The target is a bacterial protein annotated as a thiol-disulfide isomerase or thioredoxin, a family known for making and breaking disulfide bonds.

Target sequence: MKSLLSLLFIITLSSSTFGQDVLPKMQIETLDGDNISLSSISEDDQLVIVSLWATWCVPCKNELDAINDVYDDWVDETKVKLYAISVDDSRTVKRVRPLVSGKGWEFEVLLDTNSDLKRQLNAPTIPVTLLVRNNKILYRHSGYTPGSEDELYEKIIELSK

The starting design is a minibinder of 63 residues: QPYPYDIDWDEFYDYLEENGYEFYFDEDGVVELLNADGEVDDDVFFDAMADFWEEYYLRRQQQ

The site includes the target's W56, C57 and P59, loops around T125 and Y144, and a positively charged stretch carrying R91, K94 and R95. All the structures and binding outcomes here are computed, and none has been measured. Each trial mutates the binder and compares it with the reference, the best design up to that point.

## Trial 1: F46V

The binder's F46, in its second helix, packs against the target's T55, R95 and L99. What happens with a valine there?

The variant ranks far lower, and no reliable pose emerges. Valine is hydrophobic too, but probably too short to span the surface the ring covers.

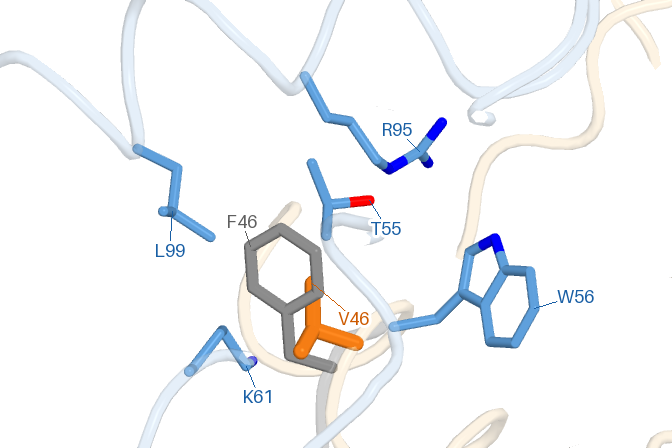
F46V near the target's T55, R95 and L99, with the old side chain in gray, the new one in orange and target residues in blue. Dashes in these pictures mark polar contacts in a single prediction; a bond that most other predictions lack is treated as absent in the text.

## Trial 2: F45E

Next door, the binder's F45 rests against the target's R95. How does glutamate fare beside that positive charge?

It ranks far lower, with no dependable placement on the target. A possible salt bridge seems a poor trade for a ring that can cover arginine's long side chain.

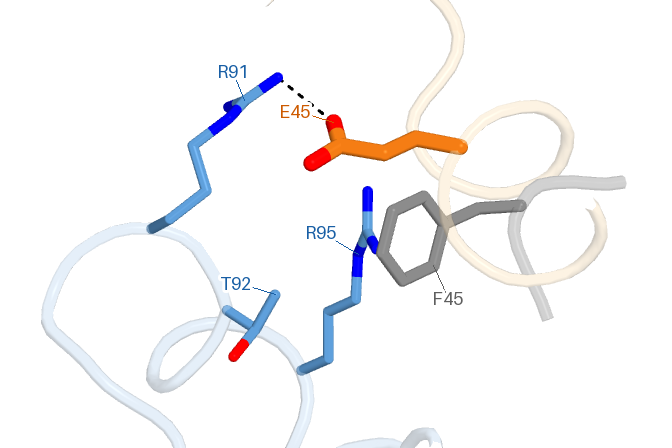
F45E beside the target's R91, T92 and R95.

## Trial 3: P2Q/F46K

P2, near the binder's N-terminus, touches the target's T125 and G143, while F46 meets T55, R95 and L99. What if both turn polar?

The pair ranks lower and leaves the pose uncertain. Lysine near the target's R95 could be repelled, though the two mutations cannot be separated.

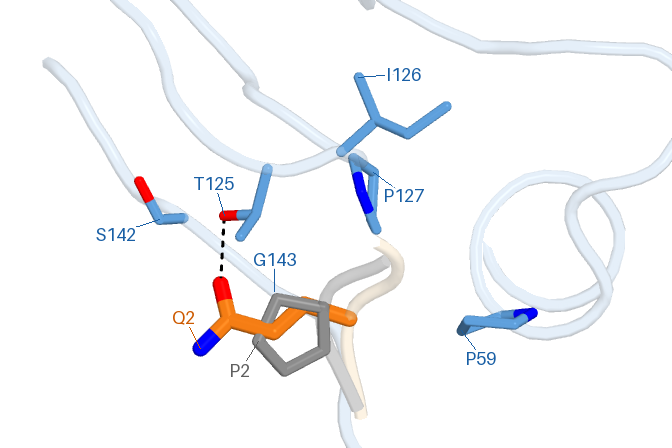
P2Q with the target's T125 and G143 nearby.

## Trial 4: D6Q

The binder's loop residue D6 forms a salt bridge with the target's K118. Does removing its charge matter?

The rank is about the same. Q6 only grazes the target's W56, and the binder's tip loses contact with G143 and Y144. The bridge appears dispensable, perhaps because water competes for such charges. D6 stays.

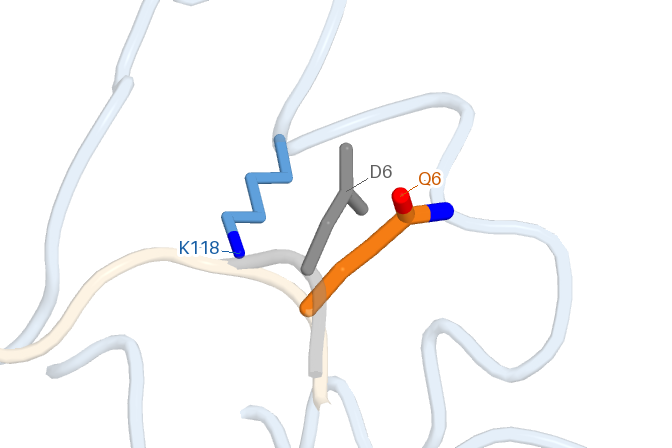
D6Q and the target's K118.

## Trial 5: P4V/Y5W/V30A

In the binder's opening loop, P4 brushes the target's W56, P124 and T125, while Y5 lies against K118 and A123 through I126, hydrogen bonding to the backbone. On the binder's second strand, V30 touches the target's R91. What comes of changing all three?

This design ranks far higher and becomes the reference. V4 packs on the target's W56, C57, P59 and I126 and pairs its backbone with I126. W5 rests on T125, A30 meets R91 and K94, and the binder's P2 takes over a backbone bond to Y144. Valine has the backbone NH that proline lacks, which may help the loop settle differently, but the gain belongs to the set.

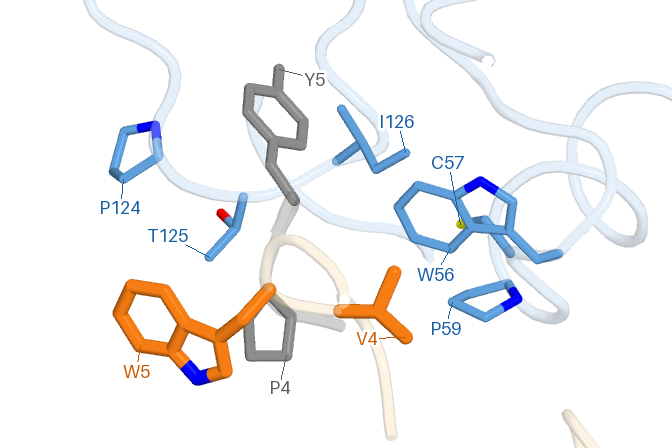
Y5W and P4V near the target's W56, C57, P59, T125 and I126, with the old binder laid onto the new pose.

## Trial 6: V31L/F46Y

The backbone of the binder's V31 hydrogen bonds to the target's R95, and F46 sits against T55, R95 and L99. How do two slightly larger side chains do?

They rank higher, and both are carried forward. L31 keeps its bond and adds a backbone pairing with the target's R91. Y46 preserves the ring's contacts, and the binder's F45 now reaches the target's W56. A snugger fit is plausible, though either mutation could be responsible.

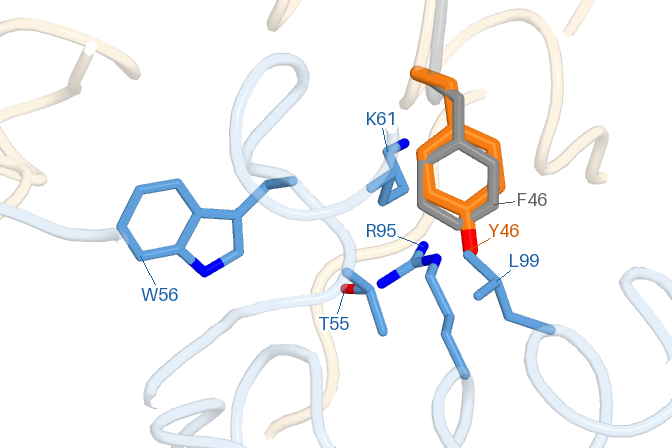
F46Y among the target's T55, W56, R95 and L99.

## Trial 7: A30G/M49E

The binder's A30 touches the target's K94, and M49, in the second helix, lies against W56. What do glycine and glutamate bring?

The result ranks far lower. E49 still meets the target's W56 and gains a salt bridge to K61, but G30 makes only glancing contact, and the binder's D42, F45 and Y46 each lose some packing. Glycine may loosen the strand, or the new charge may unsettle the helix's fit.

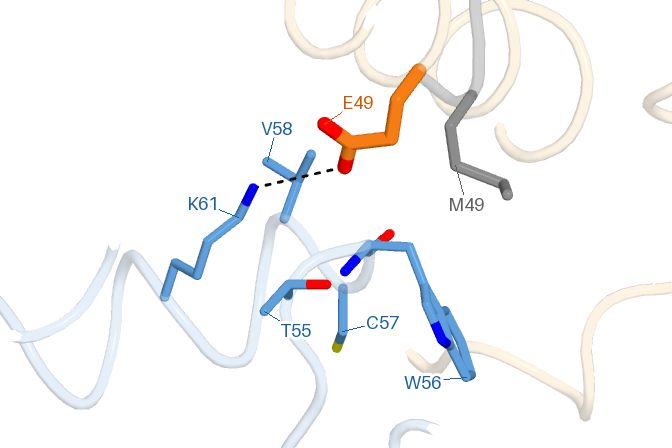
M49E near the target's W56 and K61.

## Trial 8: W9E/L31T

W9, in the binder's first helix, packs on the target's R91 and T92, and L31 bonds through its backbone to R91 and R95. Can polar residues serve here?

This variant ranks far lower, without a trustworthy pose. Both mutations remove hydrophobic bulk, which may support the binder's fold as well as the interface.

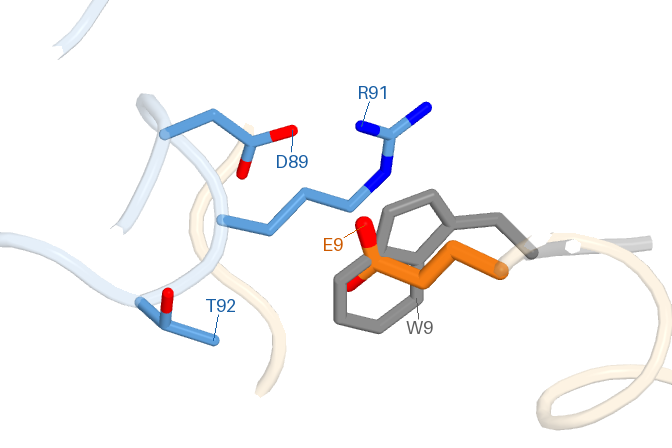
W9E near the target's D89, R91 and T92, with the variant laid onto the earlier pose.

## Trial 9: E32Q

On the second strand, the binder's E32 pairs with the target's positively charged K94 and R95. What does its neutral counterpart do?

The ranking hardly moves, so E32 remains. Q32 just brushes the target's R95, while the binder's D28 picks up a salt bridge to K94, possibly compensating.

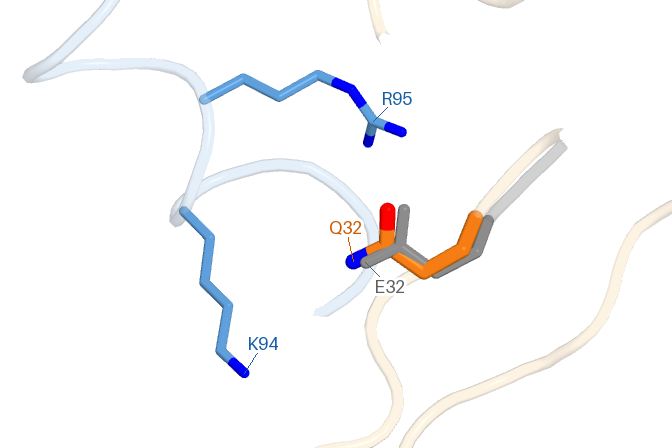
E32Q facing the target's K94 and R95.

## Trial 10: W53L

The binder's W53, in the second helix, packs against the target's W56. What follows from shrinking it to leucine?

The design ranks higher and is the new reference. L53 has little contact with the target's W56, and the binder's M49 loses its packing there. The contacts don't explain the gain, although leucine generally suits helices well.

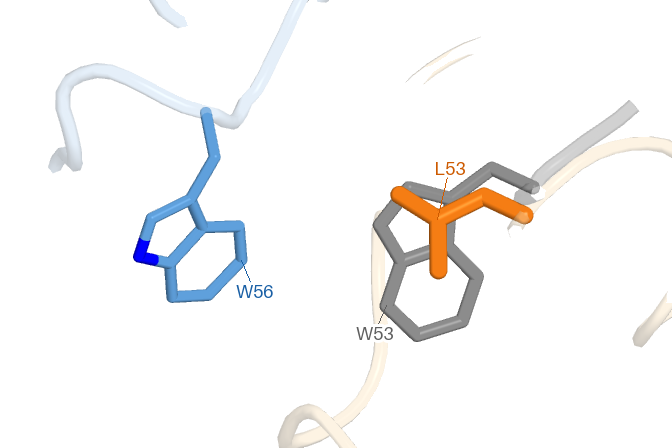
W53L beside the target's W56.

## Trial 11: D6E/I7P/A36E

Of these binder loop residues, D6 pairs with the target's K118, I7 touches W56, and A36 has no lasting contact. How does the triple mutant compare?

It ranks about level and is not kept. E6 and P7 both pack on the target's W56, though E6 also approaches the like charge of D89, and E36 stays out of the interface. Small gains and losses may cancel.

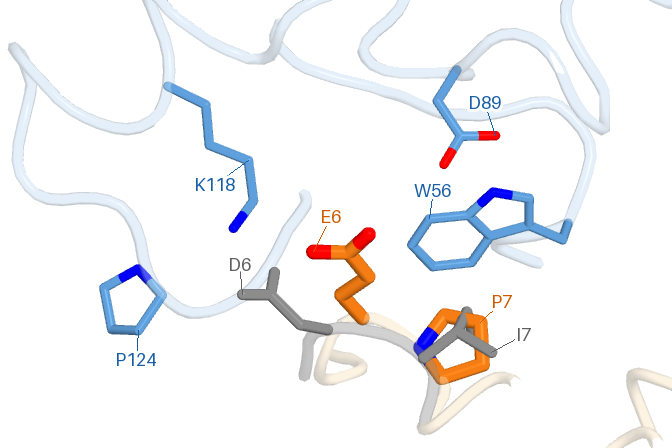
D6E and I7P near the target's W56, D89 and K118.

## Trial 12: Y3W/A30G/L53I

The binder's Y3 rests on the target's T125, A30 meets K94, and L53 skims W56. Where does changing these together lead?

The design ranks far lower, and its pose shifts. W3 and I53 have no stable contact, while G30 grazes the target's L99. Glycine at 30 also featured in trial 7, making it a suspect, but it is never tested alone.

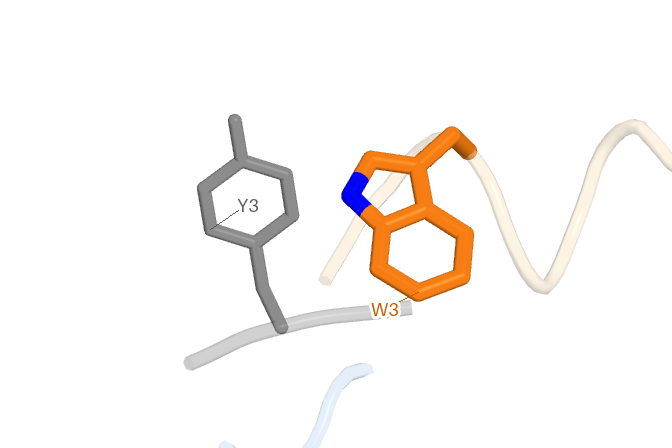
Y3W with the old binder laid onto the new pose and no target residue close enough to draw.

## Trial 13: V4P/W5Y/Y46F

The binder's V4 packs on the target's W56, C57 and P59 and bonds to I126, W5 touches T125, and Y46 covers T55, R95 and L99. What if all three revert to their starting residues?

The reversion ranks lower. Y5 regains broad contact around the target's P124, and F46 packs much as tyrosine does, but P4 makes only light contact and loses the backbone bond. This fits the idea that the loop's alignment matters more than how much position 5 touches, without isolating a cause.

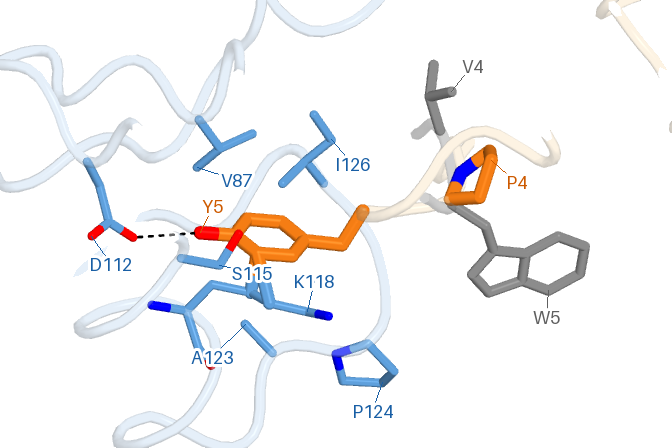
W5Y and V4P near the target's K118, P124 and I126, with the old binder laid onto the new pose.

## Trial 14: E32H

The binder's E32 still bridges to the target's K94 and R95. How does histidine behave there?

It ranks far lower and yields no convincing pose. Since glutamine was tolerated, lost charge alone is an unlikely explanation, and the stiffer ring may simply fit badly.

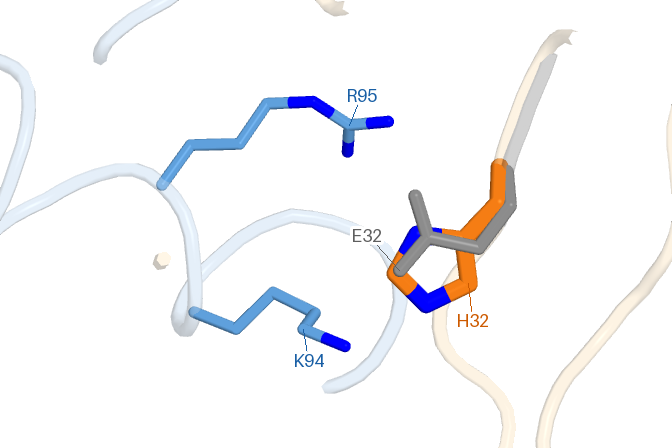
E32H near the target's K94 and R95, with the variant laid onto the earlier pose.

## Trial 15: G29W

G29, on the binder's second strand, lightly touches the target's S90 and R91. What does a tryptophan make of this spot?

The rank is far lower, and the binder's position is uncertain. There may be no room for the ring, or the backbone may need a shape that glycine adopts most easily.

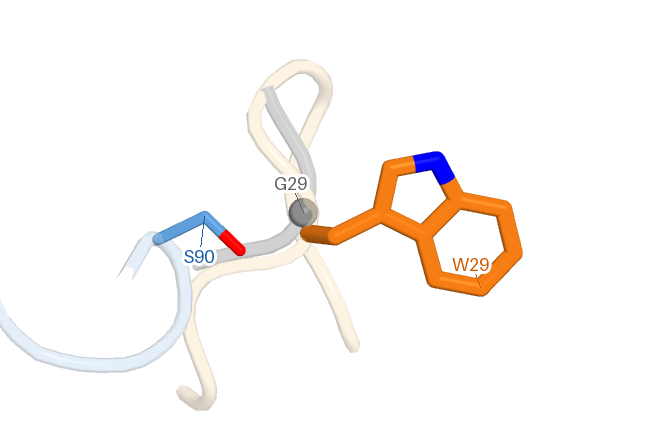
G29W by the target's S90, with the variant laid onto the earlier pose.

## Trial 16: W5F/I7P

In the binder's opening loop, W5 lies on the target's T125 and I7 on W56. What changes with phenylalanine and proline?

The variant ranks much the same, and the reference stands. Both contacts persist, suggesting some freedom in the choice of nonpolar side chain. The target's K94 swaps partners, from the binder's E32 to D28.

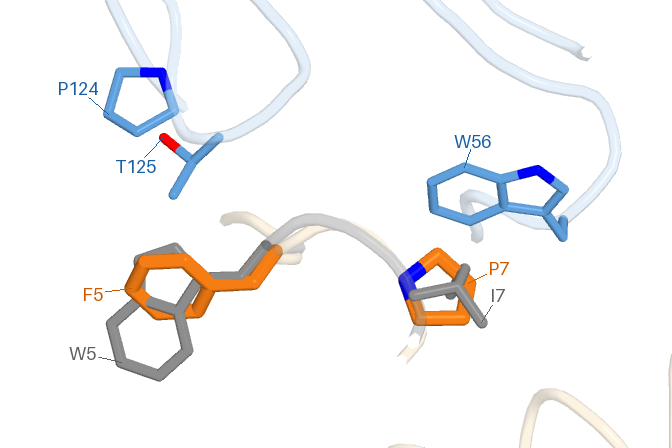
W5F and I7P near the target's W56, P124 and T125.

## Trial 17: V4A/Y13F/F45M

The binder's V4 sits against the target's W56, C57 and P59, Y13 in the first helix hydrogen bonds to R91, and F45 packs on W56, T92 and R95. How do three fairly conservative swaps fare?

Together they rank far lower, with no reliable pose. The trimmed valine, the missing hydroxyl and the lost ring could each contribute.

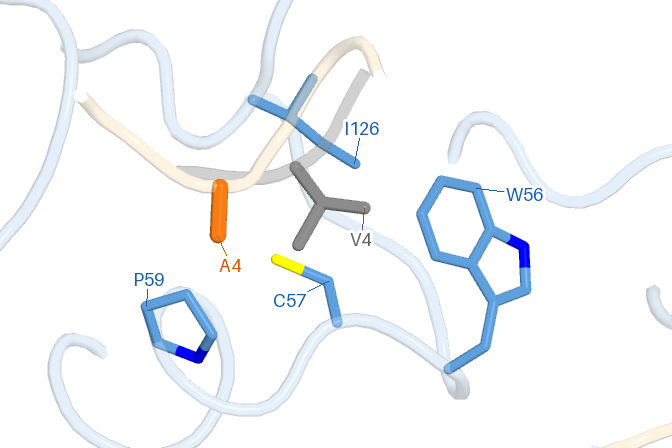
V4A near the target's W56, C57, P59 and I126.

## Trial 18: W9Y/Y46I

The binder's W9 covers the target's R91 and T92, and Y46 covers T55, R95 and L99. What happens with tyrosine at 9 and isoleucine at 46?

This pair ranks far lower. Y9 keeps only the target's R91, I46 has no consistent contact, and the binder's D42 and F45 lose packing. That echoes F46V and suggests that position 46 needs a ring, though W9Y may share the cost.

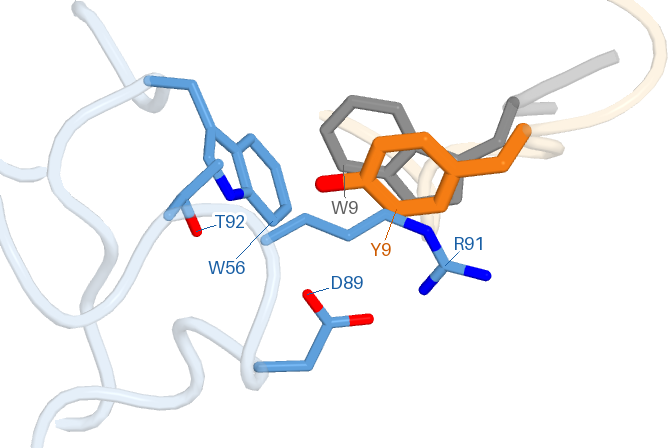
W9Y near the target's R91 and T92.

## What this target wants

The best design is the reference from trial 10. It carries P4V/Y5W/V30A/V31L/F46Y/W53L, ranks far higher than the start and has a confidently predicted interface.

Final sequence: QPYVWDIDWDEFYDYLEENGYEFYFDEDGALELLNADGEVDDDVFYDAMADFLEEYYLRRQQQ

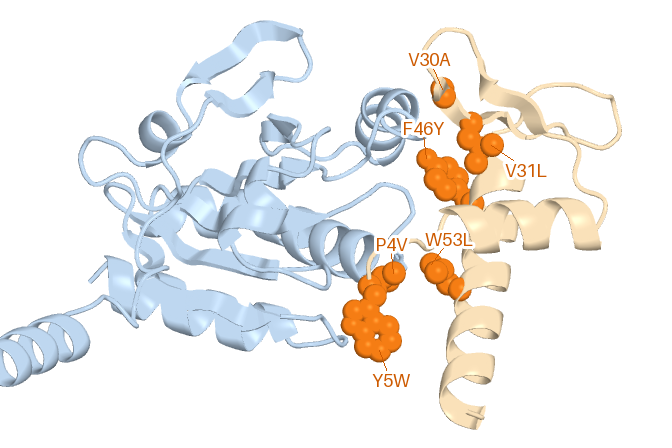
The final complex, with the target in pale blue, the binder in pale orange and side chains that differ from the start as orange spheres.

The predictions favor aromatic rings at binder positions 45 and 46, covering the target's surface from T55 and W56 to R95 and L99. They also favor an opening loop whose backbone pairs with the target's I126 and Y144, with valine at 4 against W56, C57 and P59. Around the target's R91, the best design uses the binder's W9, Y13, A30 and L31, though these were only tested in combinations.

Binder positions 5 and 7 accept other nonpolar residues, and leucine is preferred to tryptophan at 53. Acidic residues complement the target's K94, R95 and K118, but the charge at either 6 or 32 can go with little predicted cost. The changes to avoid are giving up the ring at 45 or 46, adding bulk at 29, placing histidine at 32 and, less certainly, using glycine at 30.